# A nanobody against the loops of an anaerobic ribonucleotide reductase activating protein

The site on this bacterial anaerobic ribonucleoside-triphosphate reductase-activating protein posed a problem of mixed chemistry. It consisted mostly of loops, with hydrophobic side chains lying among charged groups and polar backbone. A binder had to cover the greasy parts while compensating the polar ones for the water it displaced.

The target: MNYHDIKHDDMNNGPGLRVTLFVSGCDHYCNGCQNPETWDTKSGIPFDDTAIEEIFEQLNNDYISGITFSGGDPLNANNRVEVCSLIHQIRLKYGKSKSIWIYTGYTWEEIVNTLTPVLLGVDVLIDGMFDKDLADVNYHWAGSTNQRVIDVQRSLEEKKVILYKDNIGND

The starting nanobody: EVQLVESGGGQVETGGSLRLSCQASGSTSSLNVMAWFRQRPGKEREFVATIKLSDDATTYGSSVKGRFTISRDNAKSTVYLQMNSLKPEDTAVYYCYANNPLFYSWGQGTQVTVSS

Backbone model:
């Protein structure tokens, strides 16, 4: 897969301070998309061992709460295998001490049966396509009210969507 | 829930020193990490220094390494930033940060101004 950016010390895409990976490739073509430059799977640069090393260097900082997958769609068919592999490596090294968040334009119902191997390593999934007509700047973590912030592990356990209980973090 | 209050900011001349304090209150026994960040005019908030509360291991941003020292007192409720050899580019709002796996908190910030 390709990627556009590895953002360090990100305050905007999950709780605390995070590493945010902006992958390339998205088939949703959302109206008002925040990252339209990431739609092409051939955009950005190749995701290689140098990119993996940069992510782990940032994750080794004790003040980093975890990693967020964003950009295009991390669950695009072009990205799924490498995203799953990276999640597995993070879990192997850090266990549960680093949280894993994913933004996707797919819904839980579309992916839960086929992408369970990915979801087993994920704490929070922000699902659904961004819709500028439902945009809400006060909706924590999601861009529009049609999207959900899903507690993945509880949702897998209870076999239904359980929403993430947001403790309002201090800025 | 943890509340953070910074103090010790002010105006100082180039080459001078300041010591910032961050007092934590509330459920402080569960904290893993305390850190300092700063926001220079027109820039995003950036990492300055961090201390791991289990073993006092420290890490510094490249622009402050060798000039700034993060420390804490034995009561584990206050973290300090000793800033030496200050430069005009150190002018910023300095923020205290703390976290554990369950929560995170920011202080209100304290202004540091370094004049030439």

All structures and binding outcomes described here came from computation, and none was measured. Residues are numbered sequentially along each chain, without an antibody numbering scheme.

At the start, the nanobody's F37, F47 and T50 gathered around the target's Y63, while its Y97 and W106 lay against the target's L17. A script chose the mutations, all in the nanobody. Each candidate was built from and compared with the best design so far, called the reference.

## The surroundings of target Y63

The first candidate carried T50G+L102E. In CDR2, T50 had rested on the target's Y63, while L102 in CDR3 only grazed the target's N167. The pair ranked far worse and was dropped. No reliable pose emerged, so there were no new contacts to inspect. Glycine may have left the tyrosine less well covered, but the added charge could also have been responsible.

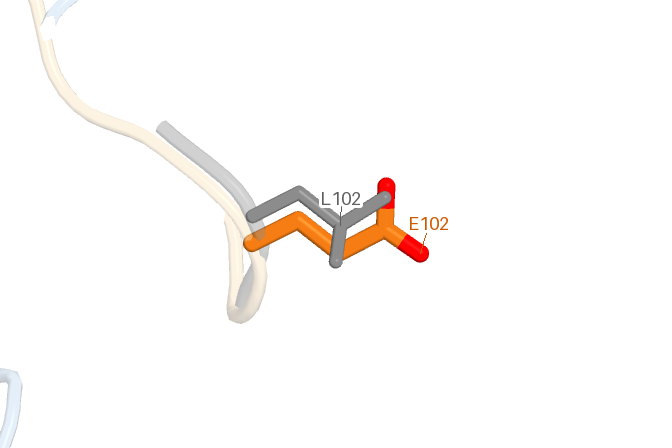
L102E, with no target residue near enough to draw; close-ups show the old side chain in gray, the new one in orange and target residues in blue. Each close-up shows one of several predicted models, with close polar atoms joined by dashes; some don't hold up in repeat predictions, and the text doesn't count them.

Next came N99R+L102D, both in CDR3. N99 had hydrogen-bonded to the backbone of the target's Y63, and L102 was again at the margin. Predicted binding was stronger, and this became the reference. R99 lay against the target's Y63 and hydrogen-bonded to S65 and the backbone of D62, despite approaching the like-charged K98. The nanobody's D102 barely reached the target's I168. Arginine's reach may have helped, as may replacing an exposed leucine with a polar residue; the two effects were not separated.

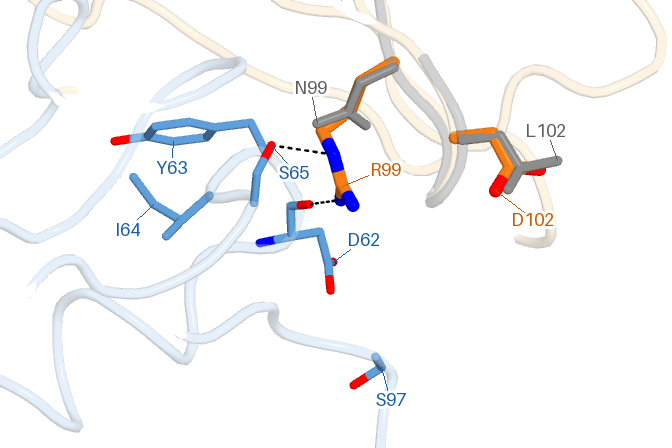
N99R and L102D, with target residues D62, Y63, I64, S65 and S97.

In K52H+Y97W, the CDR2 lysine had been only just touching the target's D62, and the CDR3 tyrosine had packed against the target's L17. This candidate ranked much worse, gave no dependable pose and was discarded. A larger indole might not fit where the tyrosine sat, though histidine also removed a full positive charge near an aspartate.

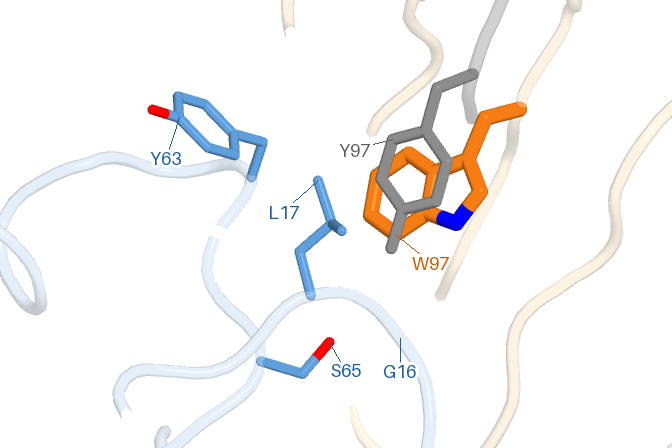
Y97W, with target residues G16, L17, Y63 and S65.

## CDR3 between target P15 and S65

R99N+Y104G restored the asparagine and removed an aromatic ring from CDR3. R99 had been contacting the target's D62, Y63 and S65. Y104 had covered the target's P15, G16, I168 and G169 and hydrogen-bonded to D171. The modelled interaction got stronger, and both mutations were carried forward alongside D102.

The pose shifted. G104 hardly touched the target's G16, while N99 packed on Y63 and hydrogen-bonded to its backbone and to S65. The nanobody's K52 gained a salt bridge to the target's D62, its N100 a backbone hydrogen bond to S65, and its P101 contact with S97. In exchange, the nanobody's V33, E44 and R45 lost their respective contacts with the target's Y63, K7 and M11. Glycine may have let CDR3 settle differently, or removing arginine may have relieved repulsion from the target's K98.

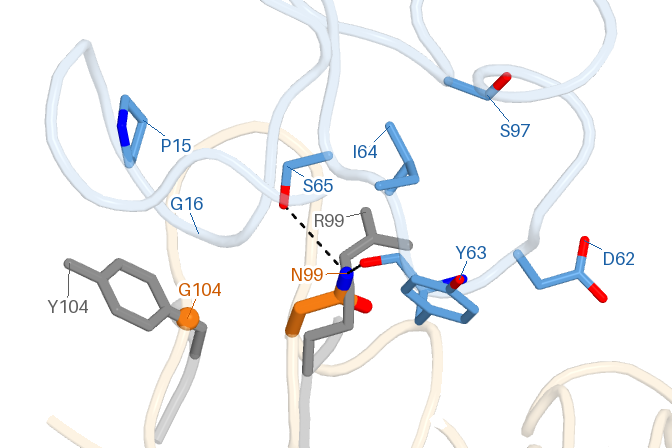
R99N and Y104G, with target residues P15, G16, D62, Y63, I64, S65 and S97.

D102F+F103G changed neighbouring CDR3 residues. D102 had skimmed the target's P15, S99 and Y164, and F103 had skimmed P15, G16 and S65. Predicted binding was essentially unchanged, so the reference stayed. F102 packed on the target's S99, and G103 kept the faint contacts of its predecessor. Either both side chains mattered little, or a gain offset a loss.

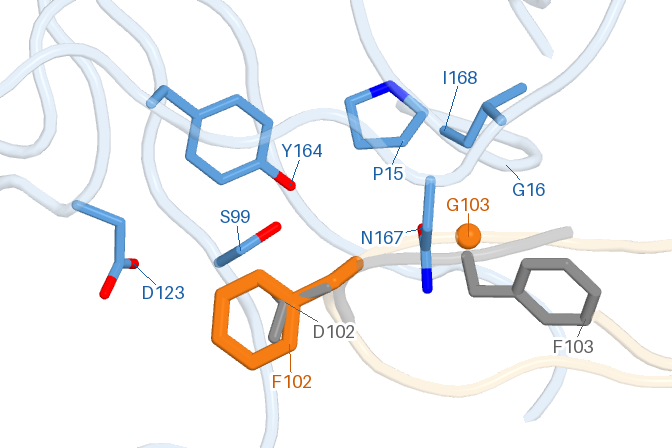
D102F and F103G, with target residues P15, G16, S99, D123, Y164, N167 and I168.

## Target D62 and the S97–S99 segment

The following candidate was V33D+D102E. V33, in CDR1, had packed against the target's D62, whereas D102 made only glancing contacts. The combination was predicted to destabilize the complex greatly and was not kept. The pose moved, D33 sat against the target's D62, and E102 remained barely in touch with P15 and Y164. Repulsion between the aspartates was a plausible cause, although the glutamate's share was unknown.

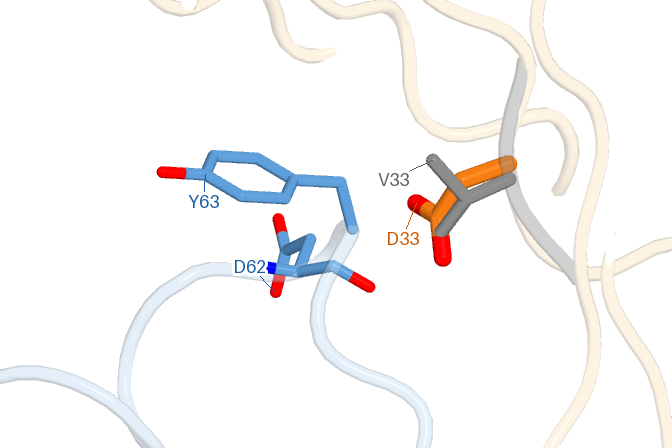
V33D, with target residues D62 and Y63.

N100T altered a CDR3 residue that had hydrogen-bonded through its backbone to the target's S65. It ranked worse, and asparagine was retained. T100 kept that bond, and the nanobody's V33 even regained contact with the target's Y63, so the contacts did not explain the result. A β-branched residue may have suited the loop's conformation less well.

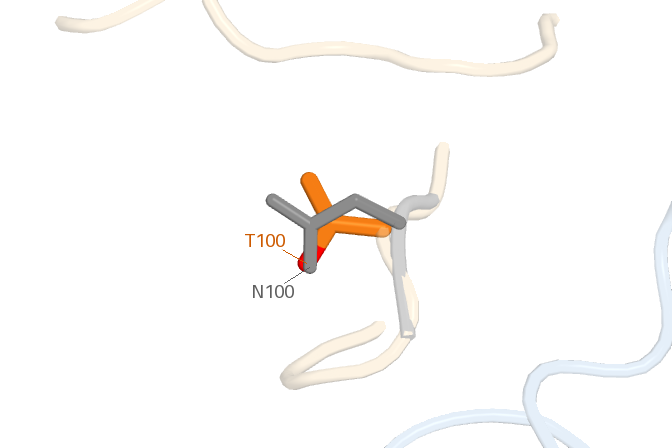
N100T, with no target residue near enough to draw.

In T50L+P101E, the threonine had by now been only brushing the target's D62. P101 had packed on the target's S97 and S99, with a backbone hydrogen bond to S99. Predicted binding was much weaker, and the reference stood. L50 reached the target's D62 and Y63, and E101 kept the backbone bond but packed on K98 instead. The salt bridge from the nanobody's K52 to the target's D62 disappeared. Leucine may have crowded the aspartate, or the loop may have needed proline's rigidity.

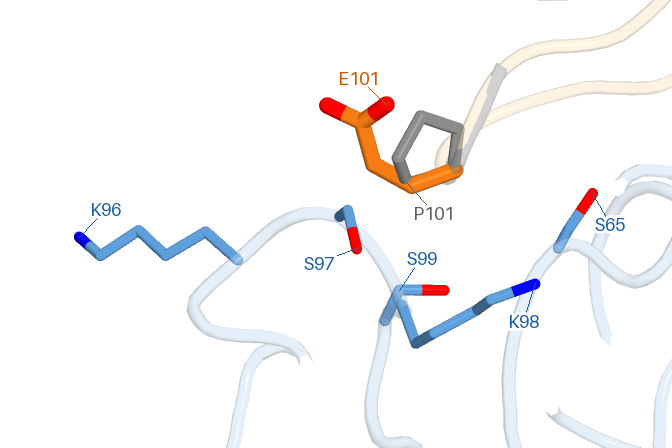
P101E, with target residues S65, K96, S97, K98 and S99.

V33R put a long, positive side chain where valine had touched the target's D62. The candidate ranked far worse and was set aside, with no trustworthy pose. Opposite charges alone were evidently not enough, and the likeliest inference was that arginine was too large for this spot.

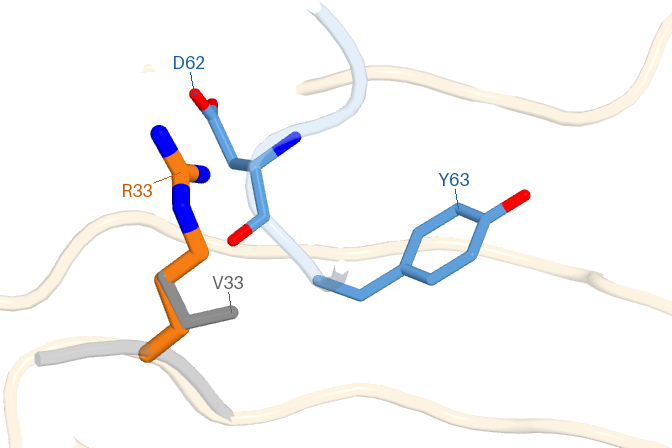
V33R laid onto the reference's pose, with target residues D62 and Y63.

P101A+F103V shrank both the proline lying on the target's S97 and S99 and the phenylalanine skirting P15, G16 and S65. The modelled interaction got much weaker, and neither mutation was kept. A101 held on to the target's S99 but no longer packed on S97, while V103 met N167. Both replacements of P101 had thus lost the S97 contact, which suggested a role for the ring, but each had come with another mutation.

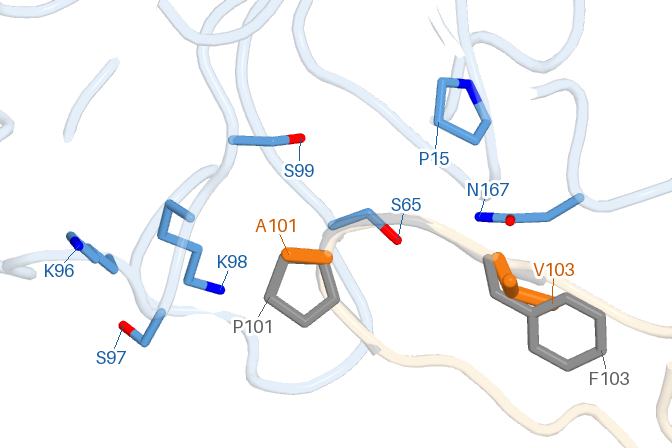
P101A and F103V, with target residues P15, S65, K96, S97, K98, S99 and N167.

V33S again replaced the valine lying against the target's D62. This candidate was predicted to bind more tightly and became the reference. S33 stayed against D62 and added a hydrogen bond to its backbone. Nearby, the nanobody's Y97 gained packing on the target's Y63, and its F103 a backbone hydrogen bond to S65. Its N99 exchanged hydrogen bonds to the target's Y63 and S65 for one to the D62 backbone, and its K52 lost the salt bridge.

As a lone mutation, serine could be credited with the gain. A small, neutral hydroxyl probably satisfied the backbone without the bulk of arginine or the repulsion of aspartate.

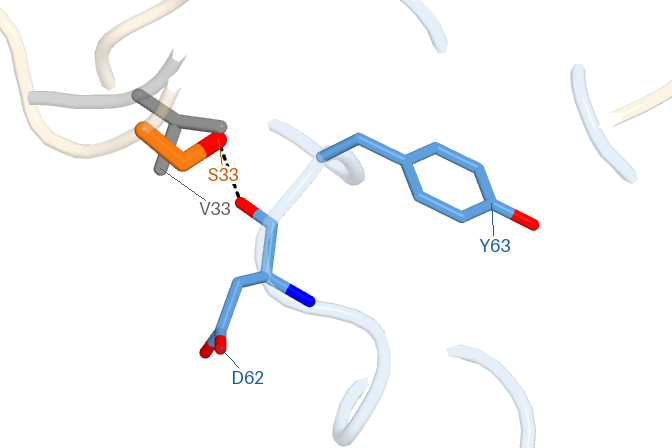
V33S, with target residues D62 and Y63.

## Target L17 and the rim of the site

F103Y added a hydroxyl to a residue whose backbone had hydrogen-bonded to the target's S65. It ranked about the same and was not adopted. Y103 made only light contact with the target's P15, G16 and S65, and the backbone bond was no longer seen. The hydroxyl apparently found no useful partner.

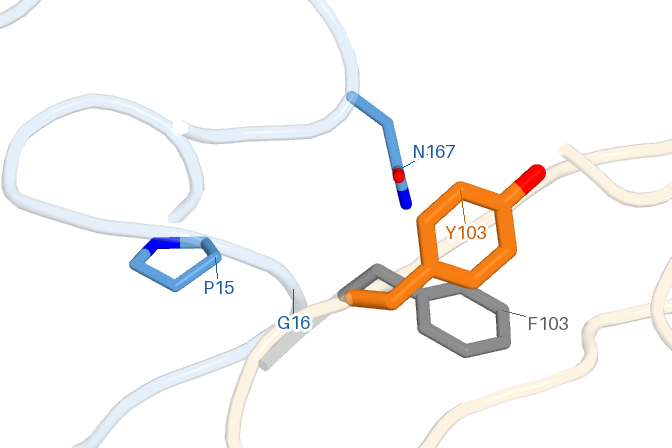
F103Y, with target residues P15, G16 and N167.

Y97R replaced a tyrosine that had packed on the target's L17 and Y63 and hydrogen-bonded to the L17 backbone. It ranked far worse, yielded no credible pose and was dropped. Arginine probably could not reproduce the ring's fit and brought charge into a hydrophobic patch. Together with the earlier tryptophan candidate, this suggested that tyrosine's particular shape and hydroxyl mattered.

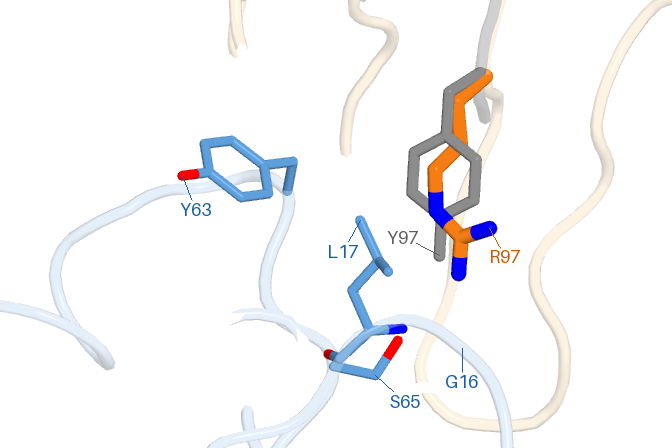
Y97R laid onto the reference's pose, with target residues G16, L17, Y63 and S65.

In K52R+D102F, the lysine had been resting on the target's D62, and the aspartate barely met the target's P15 and Y164. Predicted binding stayed about level, leaving the reference in place. R52 formed a salt bridge with the target's D62, and F102 packed on S99 and D123, while the nanobody's F103 lost its backbone bond to the target's S65. The added contacts may have been too exposed to contribute much.

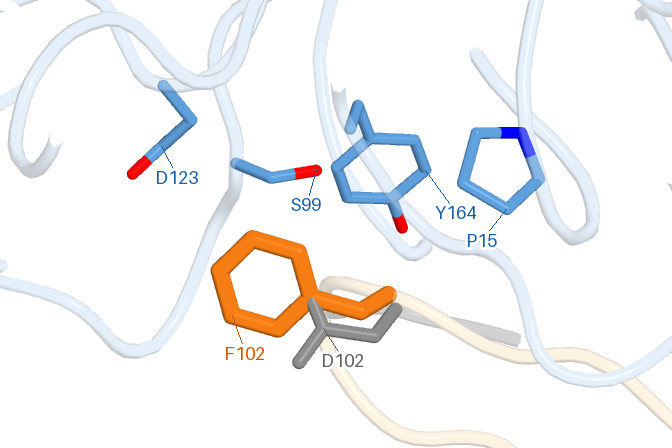
D102F, with target residues P15, S99, D123 and Y164.

A57V+N100D paired a CDR2 alanine that had no steady target contact with the asparagine whose backbone bonded to the target's S65. The pair was predicted to bind far more weakly and was rejected. V57 still had no steady contact, but the pose shifted and D100 made a backbone hydrogen bond to the target's R80 instead. The nanobody's Y97 lost its packing on the target's Y63, its P101 its packing on S99, and its F103 the bond to S65. As with threonine, replacing N100 may have disturbed CDR3, though an indirect effect of valine could not be excluded.

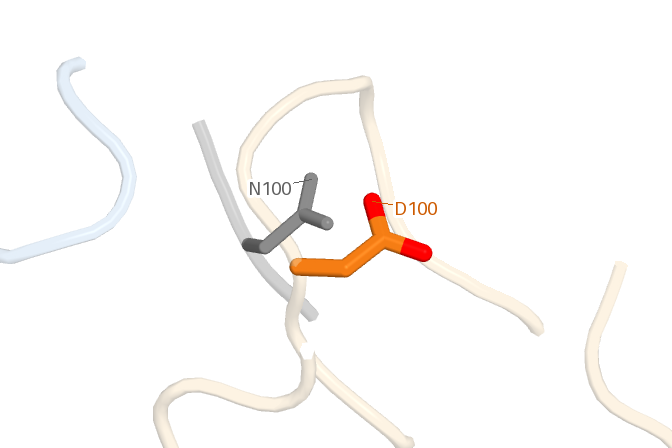
N100D, with the reference binder laid onto the new pose and no target residue near enough to draw.

## The interface as a whole

The best design carried V33S+L102D+Y104G. It ranked far better than the starting nanobody, and its interface was predicted with confidence.

Its sequence: EVQLVESGGGQVETGGSLRLSCQASGSTSSLNSMAWFRQRPGKEREFVATIKLSDDATTYGSSVKGRFTISRDNAKSTVYLQMNSLKPEDTAVYYCYANNPDFGSWGQGTQVTVSS

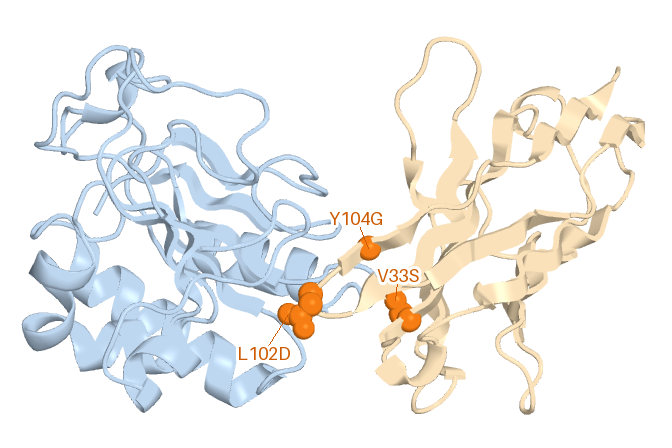
The final complex, with the target pale blue, the binder pale orange and side chains that differ from the start as orange spheres.

The predictions favored aromatic cover for the target's M11, L17 and Y63, supplied by the nanobody's F37, F47, Y97 and W106 with help from T50. Of these, only positions 50 and 97 were varied, and the clearest case was for keeping Y97, which combined packing with a backbone hydrogen bond.

At the target's D62, they favored compact, neutral hydrogen-bond donors directed at the backbone, namely the nanobody's S33 and N99, while a salt bridge from position 52 appeared dispensable. Along the target's S65, S97 and S99, they favored keeping the nanobody's N100 and probably P101. Nanobody positions 102 and 103 tolerated some variety, and glycine served at 104 despite the contacts it gave up.

The changes they disfavored most clearly were arginine at nanobody positions 33 or 97 and threonine at 100. With less certainty, they also argued against an acid facing the target's D62 and against removing the CDR3 proline.